Client: What chemical problem does this site pose? The target is an anti-sigma factor antagonist from an unclassified member of the Spirochaetota, and the binder is a nanobody.

Consultant: It asks for two things at once. Greasy aromatic side chains want close, water-excluding contact, while exposed backbone and charged groups beside them want polar partners. A binder has to satisfy one without spoiling the other. Structures and outcomes alike are computed, not measured: each effect is inferred by comparing how a structure prediction model scores the interfaces, so real binding remains unknown.

Client: Here are the sequences, each numbered sequentially along its own chain.

Target: MEKMDNLDIVQEKKDGIHIVRLDGVLDSSTCMNFGVVFNAIAEKSELLLILDLKKLKYINSVGIGTIVSNIRKIQNADGKACFYQVSDEVKHVFDLTGLSNIFFFFDDEASAVNFLSQS

Starting nanobody: EVQLVESGGGLVQAGGSLRLSCAASGFTVGRRPRYWYRQAPGKEREWVAAINGFGDAAYADSVKGRFTISRDNSKNTVYLQMNSLKPEDTAVYYCNVPARDSGGYPEDYWGQGTQVTVSS

The two are predicted to dock like this:
Amino acid sequence: MEKMDNLDIVQEKKDGIHIVRLDGVLDSSTCMNFGVVFNAIAEKSELLLILDLKKLKYINSVGIGTIVSNIRKIQNADGKACFYQVSDEVKHVFDLTGLSNIFFFFDDEASAVNFLSQS
Amino acid sequence: EVQLVESGGGLVQAGGSLRLSCAASGFTVGRRPRYWYRQAPGKEREWVAAINGFGDAAYADSVKGRFTISRDNSKNTVYLQMNSLKPEDTAVYYCNVPARDSGGYPEDYWGQGTQVTVSS
């Protein structure tokens, strides 16, 4: 079985908001790396999060559980998270699992930032 | 063929109230999140409020405490109750349902907009 690097995680910070961009596959083989990134965010009290899923090509039930679990950690610390863009391939999984009915998605960055803002 | 039609806009004095409605037809948008946006002349469109399929609501900071979003899934309709209106709330208000699927390439659905004008 050949291993490939199946998930790249790019982080940036803008106006007190942590933006995490996923490129690749979120499944059992990659979910631990995602969890490590998320725990580091929570430990730094960086509680405003945009998950950019534009380049996320595939997600399975383990990946879904990882996203839900980590967003709950943010919420328990009085934080907020939202999603910025979703690829067509991943949208289908979110629709089938019902998560598209729960989470908030934005196609423009200004709206995502405003959703997270407390003034 | 989802069609979104906003209604309930108008002219109101500062401090007054309006209730906007957005009815969807053409297929079941059911429990998908519903969004309100607004656009004042010469400004970019801005998000105002959203409600998910289970009734959890979120608001832009500028309207928090004054606006309330709600939905009636049996009527496929979302509402925006706007209280304590200010002149800076003057805008065209749009409802939005994000939609994507790989079989047909649907765009996000937007209504035509309803004008809200708040006079001092």
């Amino acid at each position: 079985m050949e291993k490939m690097d199946n998930l790249d995680i790019v982080q940036e910070k803008k106006d007190g908001i942590h933006i995490v961009r996923l490129d690749g596959v979120l499944d059992s083989s990659t979910c631990m790396n995602f969890g490590v990134v998320f725990n580091a965010i929570a430990e730094k009290s960086e509680l405003l999060l945009i998950l950019d899923l534009k380049k996320l090509k595939y997600i399975n039930s383990v990946g879904i559980g990882t996203i839900v679990s980590n967003i709950r950690k943010i919420q328990n610390a009085d934080g907020k998270a939202c999603f910025y863009q979703v690829s067509d391939e991943v949208k289908h999984v979110f629709d089938l699992t019902g998560l598209s009915n729960i989470f908030f998605f934005f196609d423009d960055e200004a709206s995502a930032v405003n959703f997270l803002s407390q003034s | 063929e989802v069609q979104l039609v906003e209604s309930g806009g108008g002219l109101v004095q500062a401090g007054g109230s309006l209730r906007l409605s957005c009815a969807a037809s053409g297929f079941t948008v059911g429990r998908r999140p519903r969004y309100w946006y607004r656009q004042a002349p010469g400004k970019e469109r801005e998000w105002v409020a959203a409600i998910n399929g289970f009734g959890d609501a979120a608001y832009a900071d500028s309207v928090k405490g004054r606006f309330t979003i709600s939905r009636d899934n049996s009527k496929n309709t979302v509402y925006l109750q706007m209280n304590s209106l200010k002149p800076e709330d003057t805008a065209v208000y749009y409802c939005n349902v994000p939609a994507r699927d790989s079989g047909g390439y649907p765009e996000d659905y937007w209504g035509q907009g309803t004008q809200v004008t708040v006079s001092s």

Client: Begin with CDR2, the second binding loop. If we swap in the A58S variant, does the binder hold onto the target any differently?

Consultant: Yes, it is predicted to hold on better, so S58 joins the reference. The binder's A58 only packs against the target's F115. S58 keeps that contact and adds a hydrogen bond to the target's K80. A small hydroxyl plausibly suits this spot because it serves a polar neighbor without crowding the aromatic one. Elsewhere, the binder's P33 now packs on F104 and its P106 on D88.

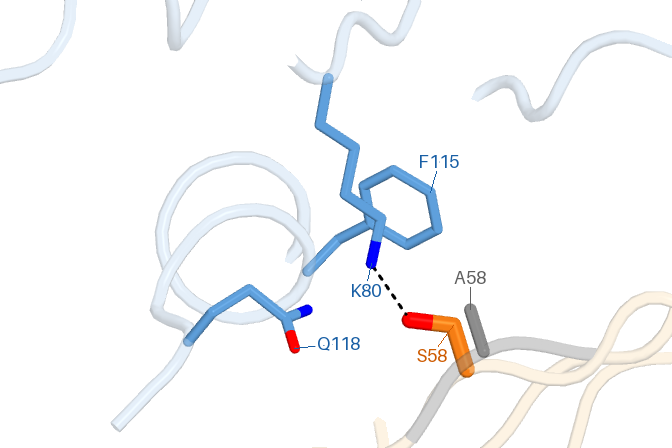
A58S in close-up, with the old side chain gray, the new one orange, and target residues K80, F115 and Q118 blue. Here and below, any dashes link polar atoms that lie close in one sampled model; the description keeps to bonds found in a majority of the models.

Client: True or false: the G53A, D56F variant, also in CDR2, binds the target less tightly than the reference does.

Consultant: True; it is predicted to bind much less tightly, and neither substitution is kept. The binder's G53 shares a backbone-to-backbone hydrogen bond with the target's N101, and A53 retains it while adding packing there. D56 and F56 both make only marginal contact with F104. S58 gains a hydrogen bond to the backbone of F115, but N52 stops packing on I102 and D61 loses its hydrogen bond to S119. Those losses look too small to explain so large a drop, and the pair can't be separated.

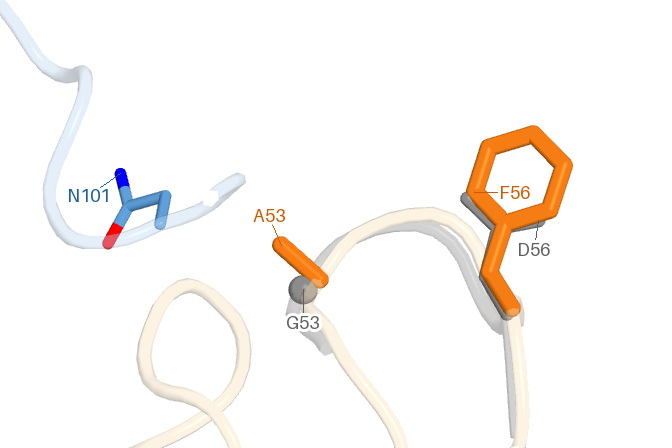
G53A and D56F, with target residue N101.

Client: Is N52D, in the same loop, something I'd regret ordering, binding-wise?

Consultant: Probably; predicted binding gets far worse, and N52 stays. In the reference, N52's side chain hydrogen-bonds to the backbone of the target's I102 and packs on I102 and F104. The model can't place D52 reliably, so its new contacts are unknown. The two side chains are nearly the same size, so the likely culprit is the negative charge, which sits poorly beside a greasy aromatic.

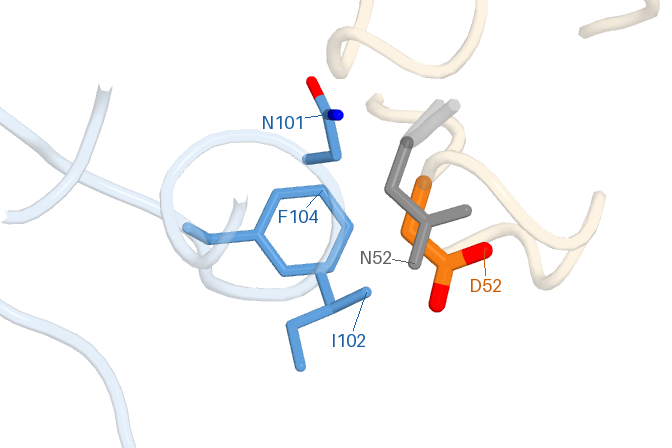
N52D, with target residues N101, I102 and F104.

Client: Move to CDR3, the third loop. If we swap in the A99V variant, does the binder hold onto the target any differently?

Consultant: Yes, it is expected to lose hold badly, and A99 remains. A99 contributes through its backbone, which hydrogen-bonds to the target's K91. V99 makes no lasting contact with the target. Valine is bulkier, which may disturb the loop, though the contacts alone don't establish that.

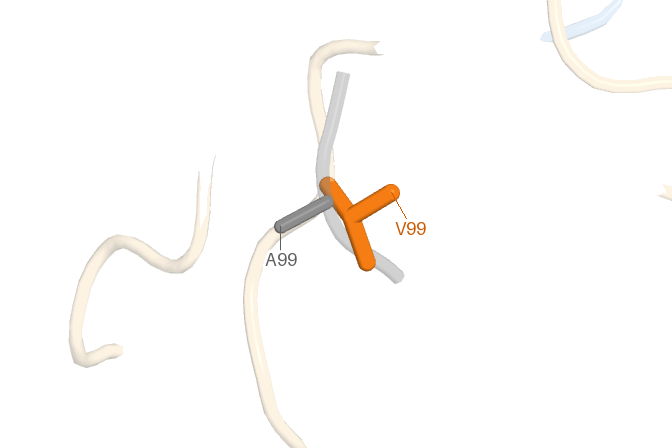
A99V, where no target residue lies close enough to be drawn.

Client: Back to CDR2. True or false: the N52Y, G53P variant binds less tightly than the reference.

Consultant: True; it is predicted to bind far less tightly, so both original residues stay. At stake are N52's hydrogen bond to the I102 backbone, its packing on I102 and F104, and G53's backbone pairing with N101. Neither new residue has a dependable modelled position. Tyrosine is much larger than asparagine, and proline lacks the backbone hydrogen that glycine has, so either could disrupt this stretch. The round can't say which matters more.

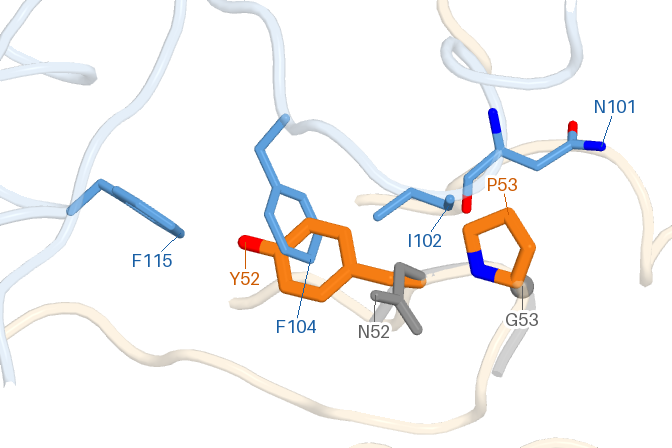
N52Y and G53P laid onto the earlier design's pose, with target residues N101, I102, F104 and F115.

Client: Is P33T in CDR1, the first loop, together with D101E in CDR3, something I'd regret ordering, binding-wise?

Consultant: Probably; predicted binding gets worse, and the reference is unchanged. P33 packs on the target's S100, N101 and F104. T33 keeps only the F104 packing, but its side chain gains hydrogen bonds to the backbones of S100 and F103. The binder's D101 hydrogen-bonds to and packs on H92, despite sitting near the like-charged D95; E101 settles on nothing. The longer acid may simply fit less well. Y35 also loses its packing on F104, D61 its hydrogen bond to S119, and A99 its backbone bond to K91, while K64 gains packing on Q118. The blame can't be divided.

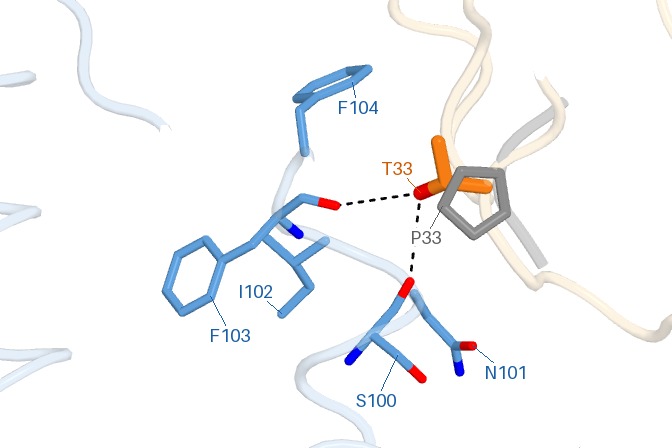
P33T, with target residues S100, N101, I102, F103 and F104.

Client: If we swap in the N52D, S58Y, E107G variant, spanning CDR2 and CDR3, does the binder hold on any differently?

Consultant: Yes, it is predicted to lose hold severely, and nothing carries forward. N52D already fails by a wide margin alone in the predictions, so it may account for much of this. S58 gives up a known hydrogen bond to K80 and packing on F115, whereas E107 has no steady contact to lose. None of the three new side chains is placed with confidence, so S58Y and E107G remain unjudged.

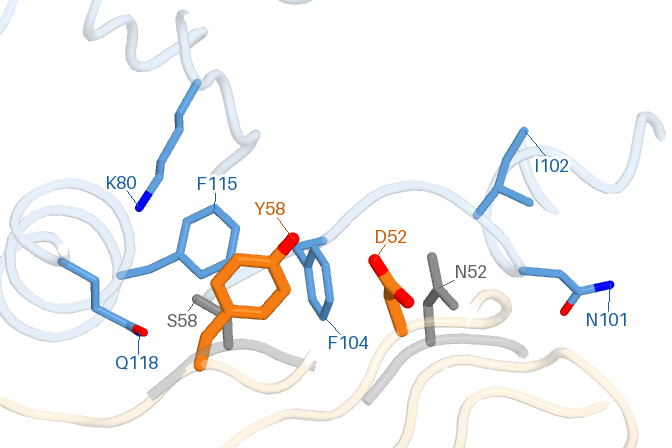
S58Y and N52D, with target residues K80, N101, I102, F104, F115 and Q118.

Client: True or false: the R31H, Y35I, N52M variant, with two changes in CDR1 and one in CDR2, binds less tightly than the reference.

Consultant: True; it is predicted to bind far less tightly, and all three residues revert. R31 packs on the target's N101. Y35 packs on F104 and F106, and its side chain hydrogen-bonds to the backbone of F105. N52 has the I102 and F104 contacts already described. Isoleucine and methionine are greasy but can't replace the polar half of those roles, a plausible reason for the loss. The replacements' own contacts can't be read reliably, and no single change is isolated.

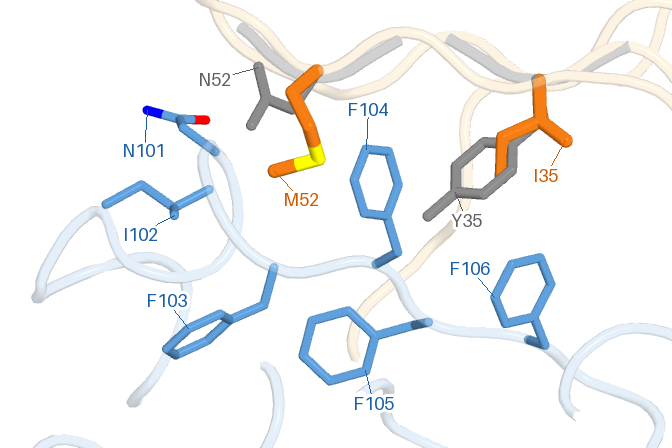
N52M and Y35I laid onto the earlier design's pose, with target residues N101, I102, F103, F104, F105 and F106.

Client: Is S58R, Y59F, again in CDR2, something I'd regret ordering, binding-wise?

Consultant: Probably; predicted binding gets worse, so S58 and Y59 stay. R58 packs on F104 and F115 but loses S58's hydrogen bond to K80. Bringing a positive arginine near a positive lysine is a likely cost. Residue 59 has only a glancing contact with N114 both before and after, though the pairing means Y59F can't be cleared.

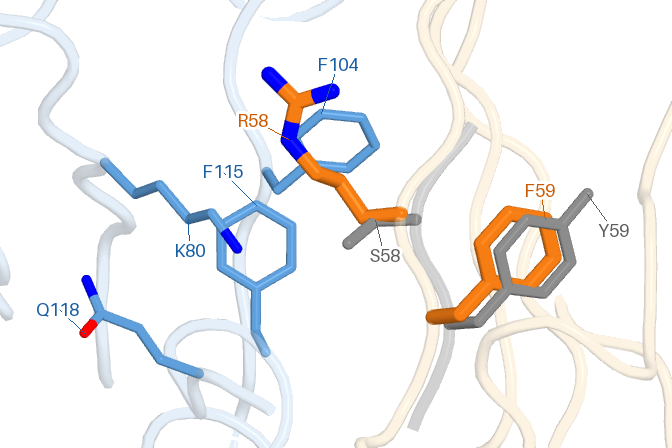
S58R and Y59F, with target residues K80, F104, F115 and Q118.

Client: In CDR3, if we swap in the P106I variant, does the binder hold onto the target any differently?

Consultant: Yes, it is predicted to lose some hold, and P106 is retained. P106 packs on the target's D88 and K91, while I106 has no steady contact. A99 also loses its backbone hydrogen bond to K91. Both side chains are nonpolar, so greasiness alone evidently doesn't secure this position; the lost packing is the simplest explanation.

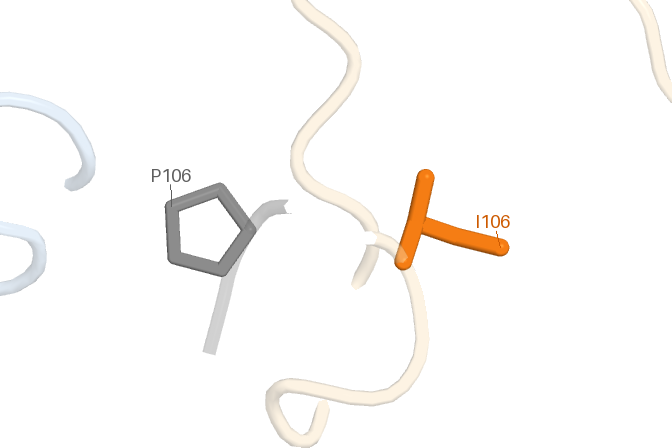
P106I, with the old binder laid onto the new pose and no target residue close enough to be drawn.

Client: True or false: the D56W, Y105N variant, one change in CDR2 and one in CDR3, binds less tightly than the reference.

Consultant: True; it is predicted to bind far less tightly, and both are dropped. D56 only grazes F104, and Y105 only grazes D88. The new side chains have no trustworthy placement. Such slight starting contacts don't explain a large loss, so the cause stays open.

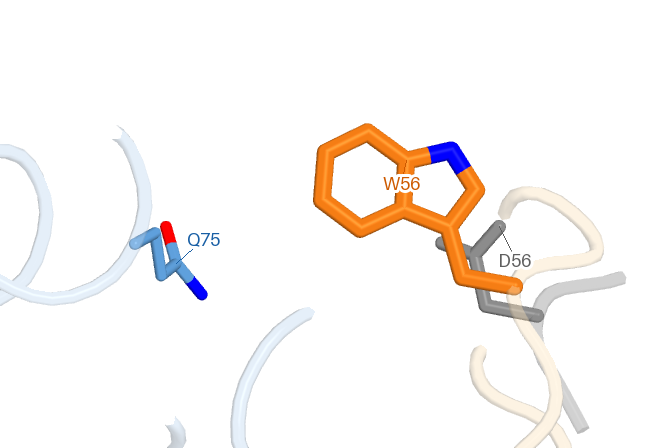
D56W, with target residue Q75.

Client: Is R100K, in CDR3, something I'd regret ordering, binding-wise?

Consultant: Probably; predicted binding gets far worse, and R100 stays. Both side chains are positive, and both sit only at the edge of contact with the target's D95. Charge alone therefore isn't enough; arginine's larger, flatter head group may matter. The surroundings shift too: P33 loses packing on F104, D61 its hydrogen bond to S119, and A99 its backbone bond to K91.

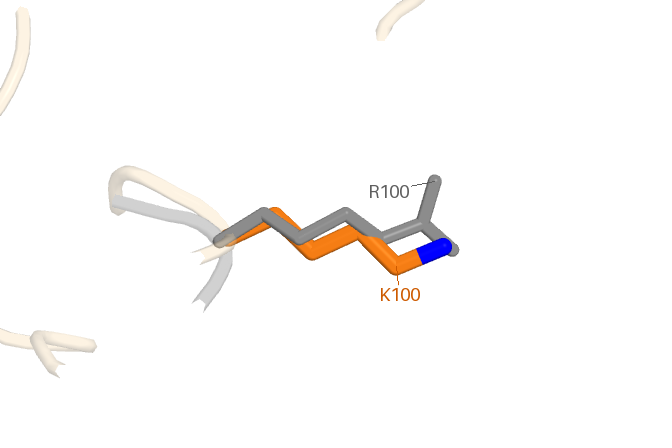
R100K, where no target residue lies close enough to be drawn.

Client: If we swap in the R32Y, P33Y, D108W variant, from CDR1 and CDR3, does the binder hold on any differently?

Consultant: Yes, it is predicted to lose hold heavily, and the reference stands. R32 just touches N101, P33 packs on S100, N101 and F104, and the binder's D108 sits near the target's like-charged D107. None of the replacements has a reliable position. All three are large aromatics, so crowding is a reasonable suspicion, but the round doesn't isolate it.

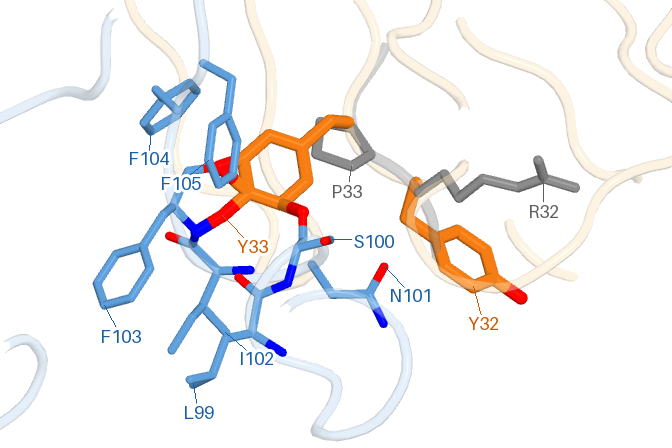
P33Y and R32Y, with target residues L99, S100, N101, I102, F103, F104 and F105.

Client: True or false: the P33V, D108N variant, also pairing CDR1 with CDR3, binds less tightly than the reference.

Consultant: False; it is predicted to bind more tightly, so V33 and N108 enter the reference. V33 still packs on N101 and F104, though it leaves S100. N108 lightly touches the target's D107 without the negative charge that D108 carried, so reduced repulsion may help. The gain comes despite losing D61's hydrogen bond to S119 and A99's backbone bond to K91, so neither seems indispensable. Credit can't be split between the two substitutions.

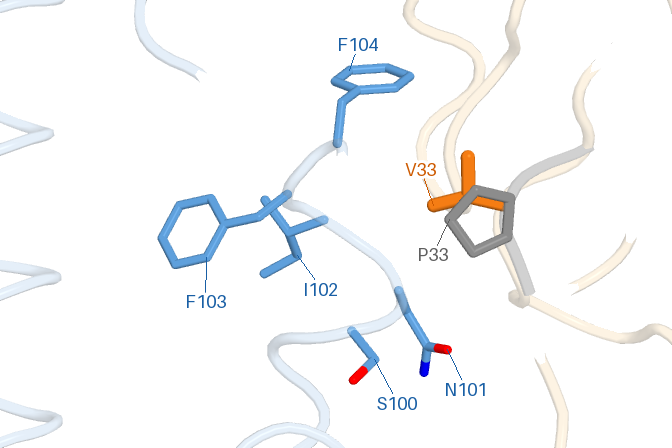
P33V, with target residues S100, N101, I102, F103 and F104.

Client: Is P106L, in CDR3, something I'd regret ordering, binding-wise?

Consultant: Probably; predicted binding gets worse, and P106 stays for now. L106 packs on K91 and D95 instead of D88 and K91. R32 gains a salt bridge with D95, while Y35 loses its packing on F104. That exchange looks roughly even, so the contacts don't really explain the decline.

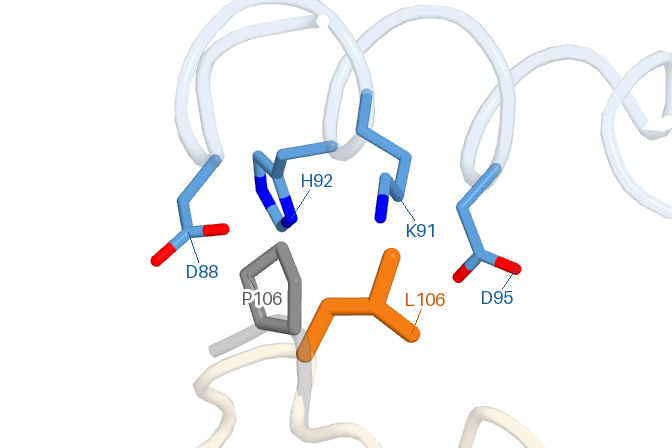
P106L, with target residues D88, K91, H92 and D95.

Client: If we swap in the R31S, P98L, P106L variant, from CDR1 and CDR3, does the binder hold onto the target any differently?

Consultant: Yes, it is predicted to hold on better, and all three substitutions are adopted. S31 still packs on N101. L98 packs on K91, which P98 only brushed. L106 again packs on K91 and D95, R32 again forms the salt bridge with D95, and Y35 again gives up F104. P106L alone is predicted to hurt, so the benefit needs one or both partners. L98's added greasy contact is a plausible contributor, but R31S can't be excluded.

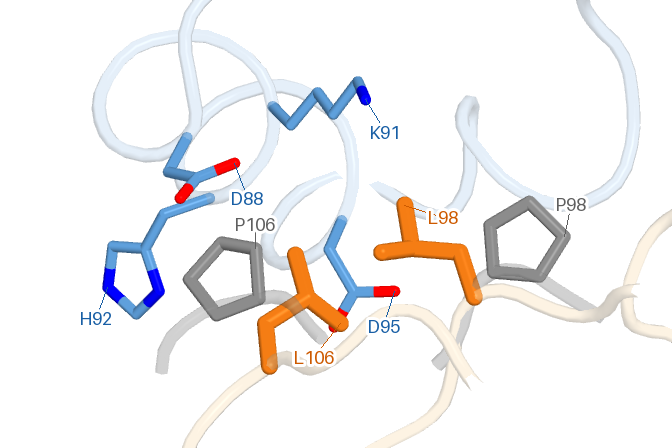
P106L and P98L, with target residues D88, K91, H92 and D95.

Client: So which design is the overall best?

Consultant: This one, predicted to be far better than the start. It carries R31S, P33V, A58S, P98L, P106L and D108N.

Final nanobody: EVQLVESGGGLVQAGGSLRLSCAASGFTVGSRVRYWYRQAPGKEREWVAAINGFGDASYADSVKGRFTISRDNSKNTVYLQMNSLKPEDTAVYYCNVLARDSGGYLENYWGQGTQVTVSS

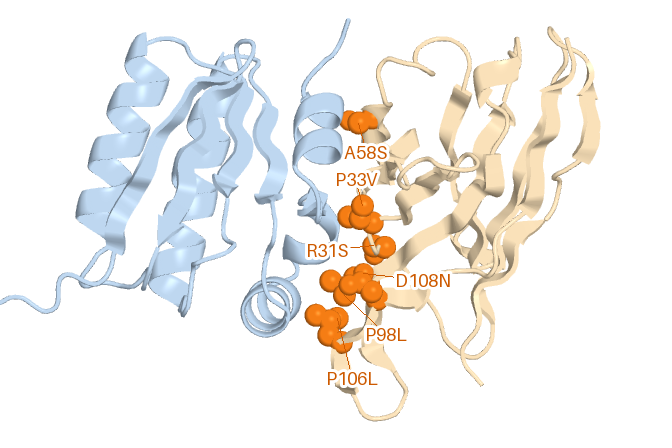
The whole final complex, with the target pale blue, the binder pale orange, and the side chains that differ from the start shown as orange spheres.

Client: What does this target want from a binder?

Consultant: The predictions favor a CDR2 that meets the 101–104 stretch with a neutral amide at N52 and glycine at G53. D52 fails alone; Y52 and M52, like A53 and P53, fail only in combinations. At 58 they favor a small hydroxyl that reaches K80 beside F115; arginine and tyrosine there appear only in losing combinations.

In CDR1, they favor compact, greasy V33 against N101 and F104, although its gain came alongside D108N. Y35 offers both an aromatic face and a polar group, and its one replacement was tested in company. W47 and A50 also line the modelled aromatic surface, but were never varied.

In CDR3, they favor arginine at R100, which in the final model bonds to H92 and D95, and small A99. Leucines at 98 and 106 pack around K91, but L106 is favored only with its partners.

The predictions advise against negative charge at 52 or lysine at 100. More tentatively, they caution against added positive charge near K80, aromatics at 56, and acid at 108 facing the target's D107.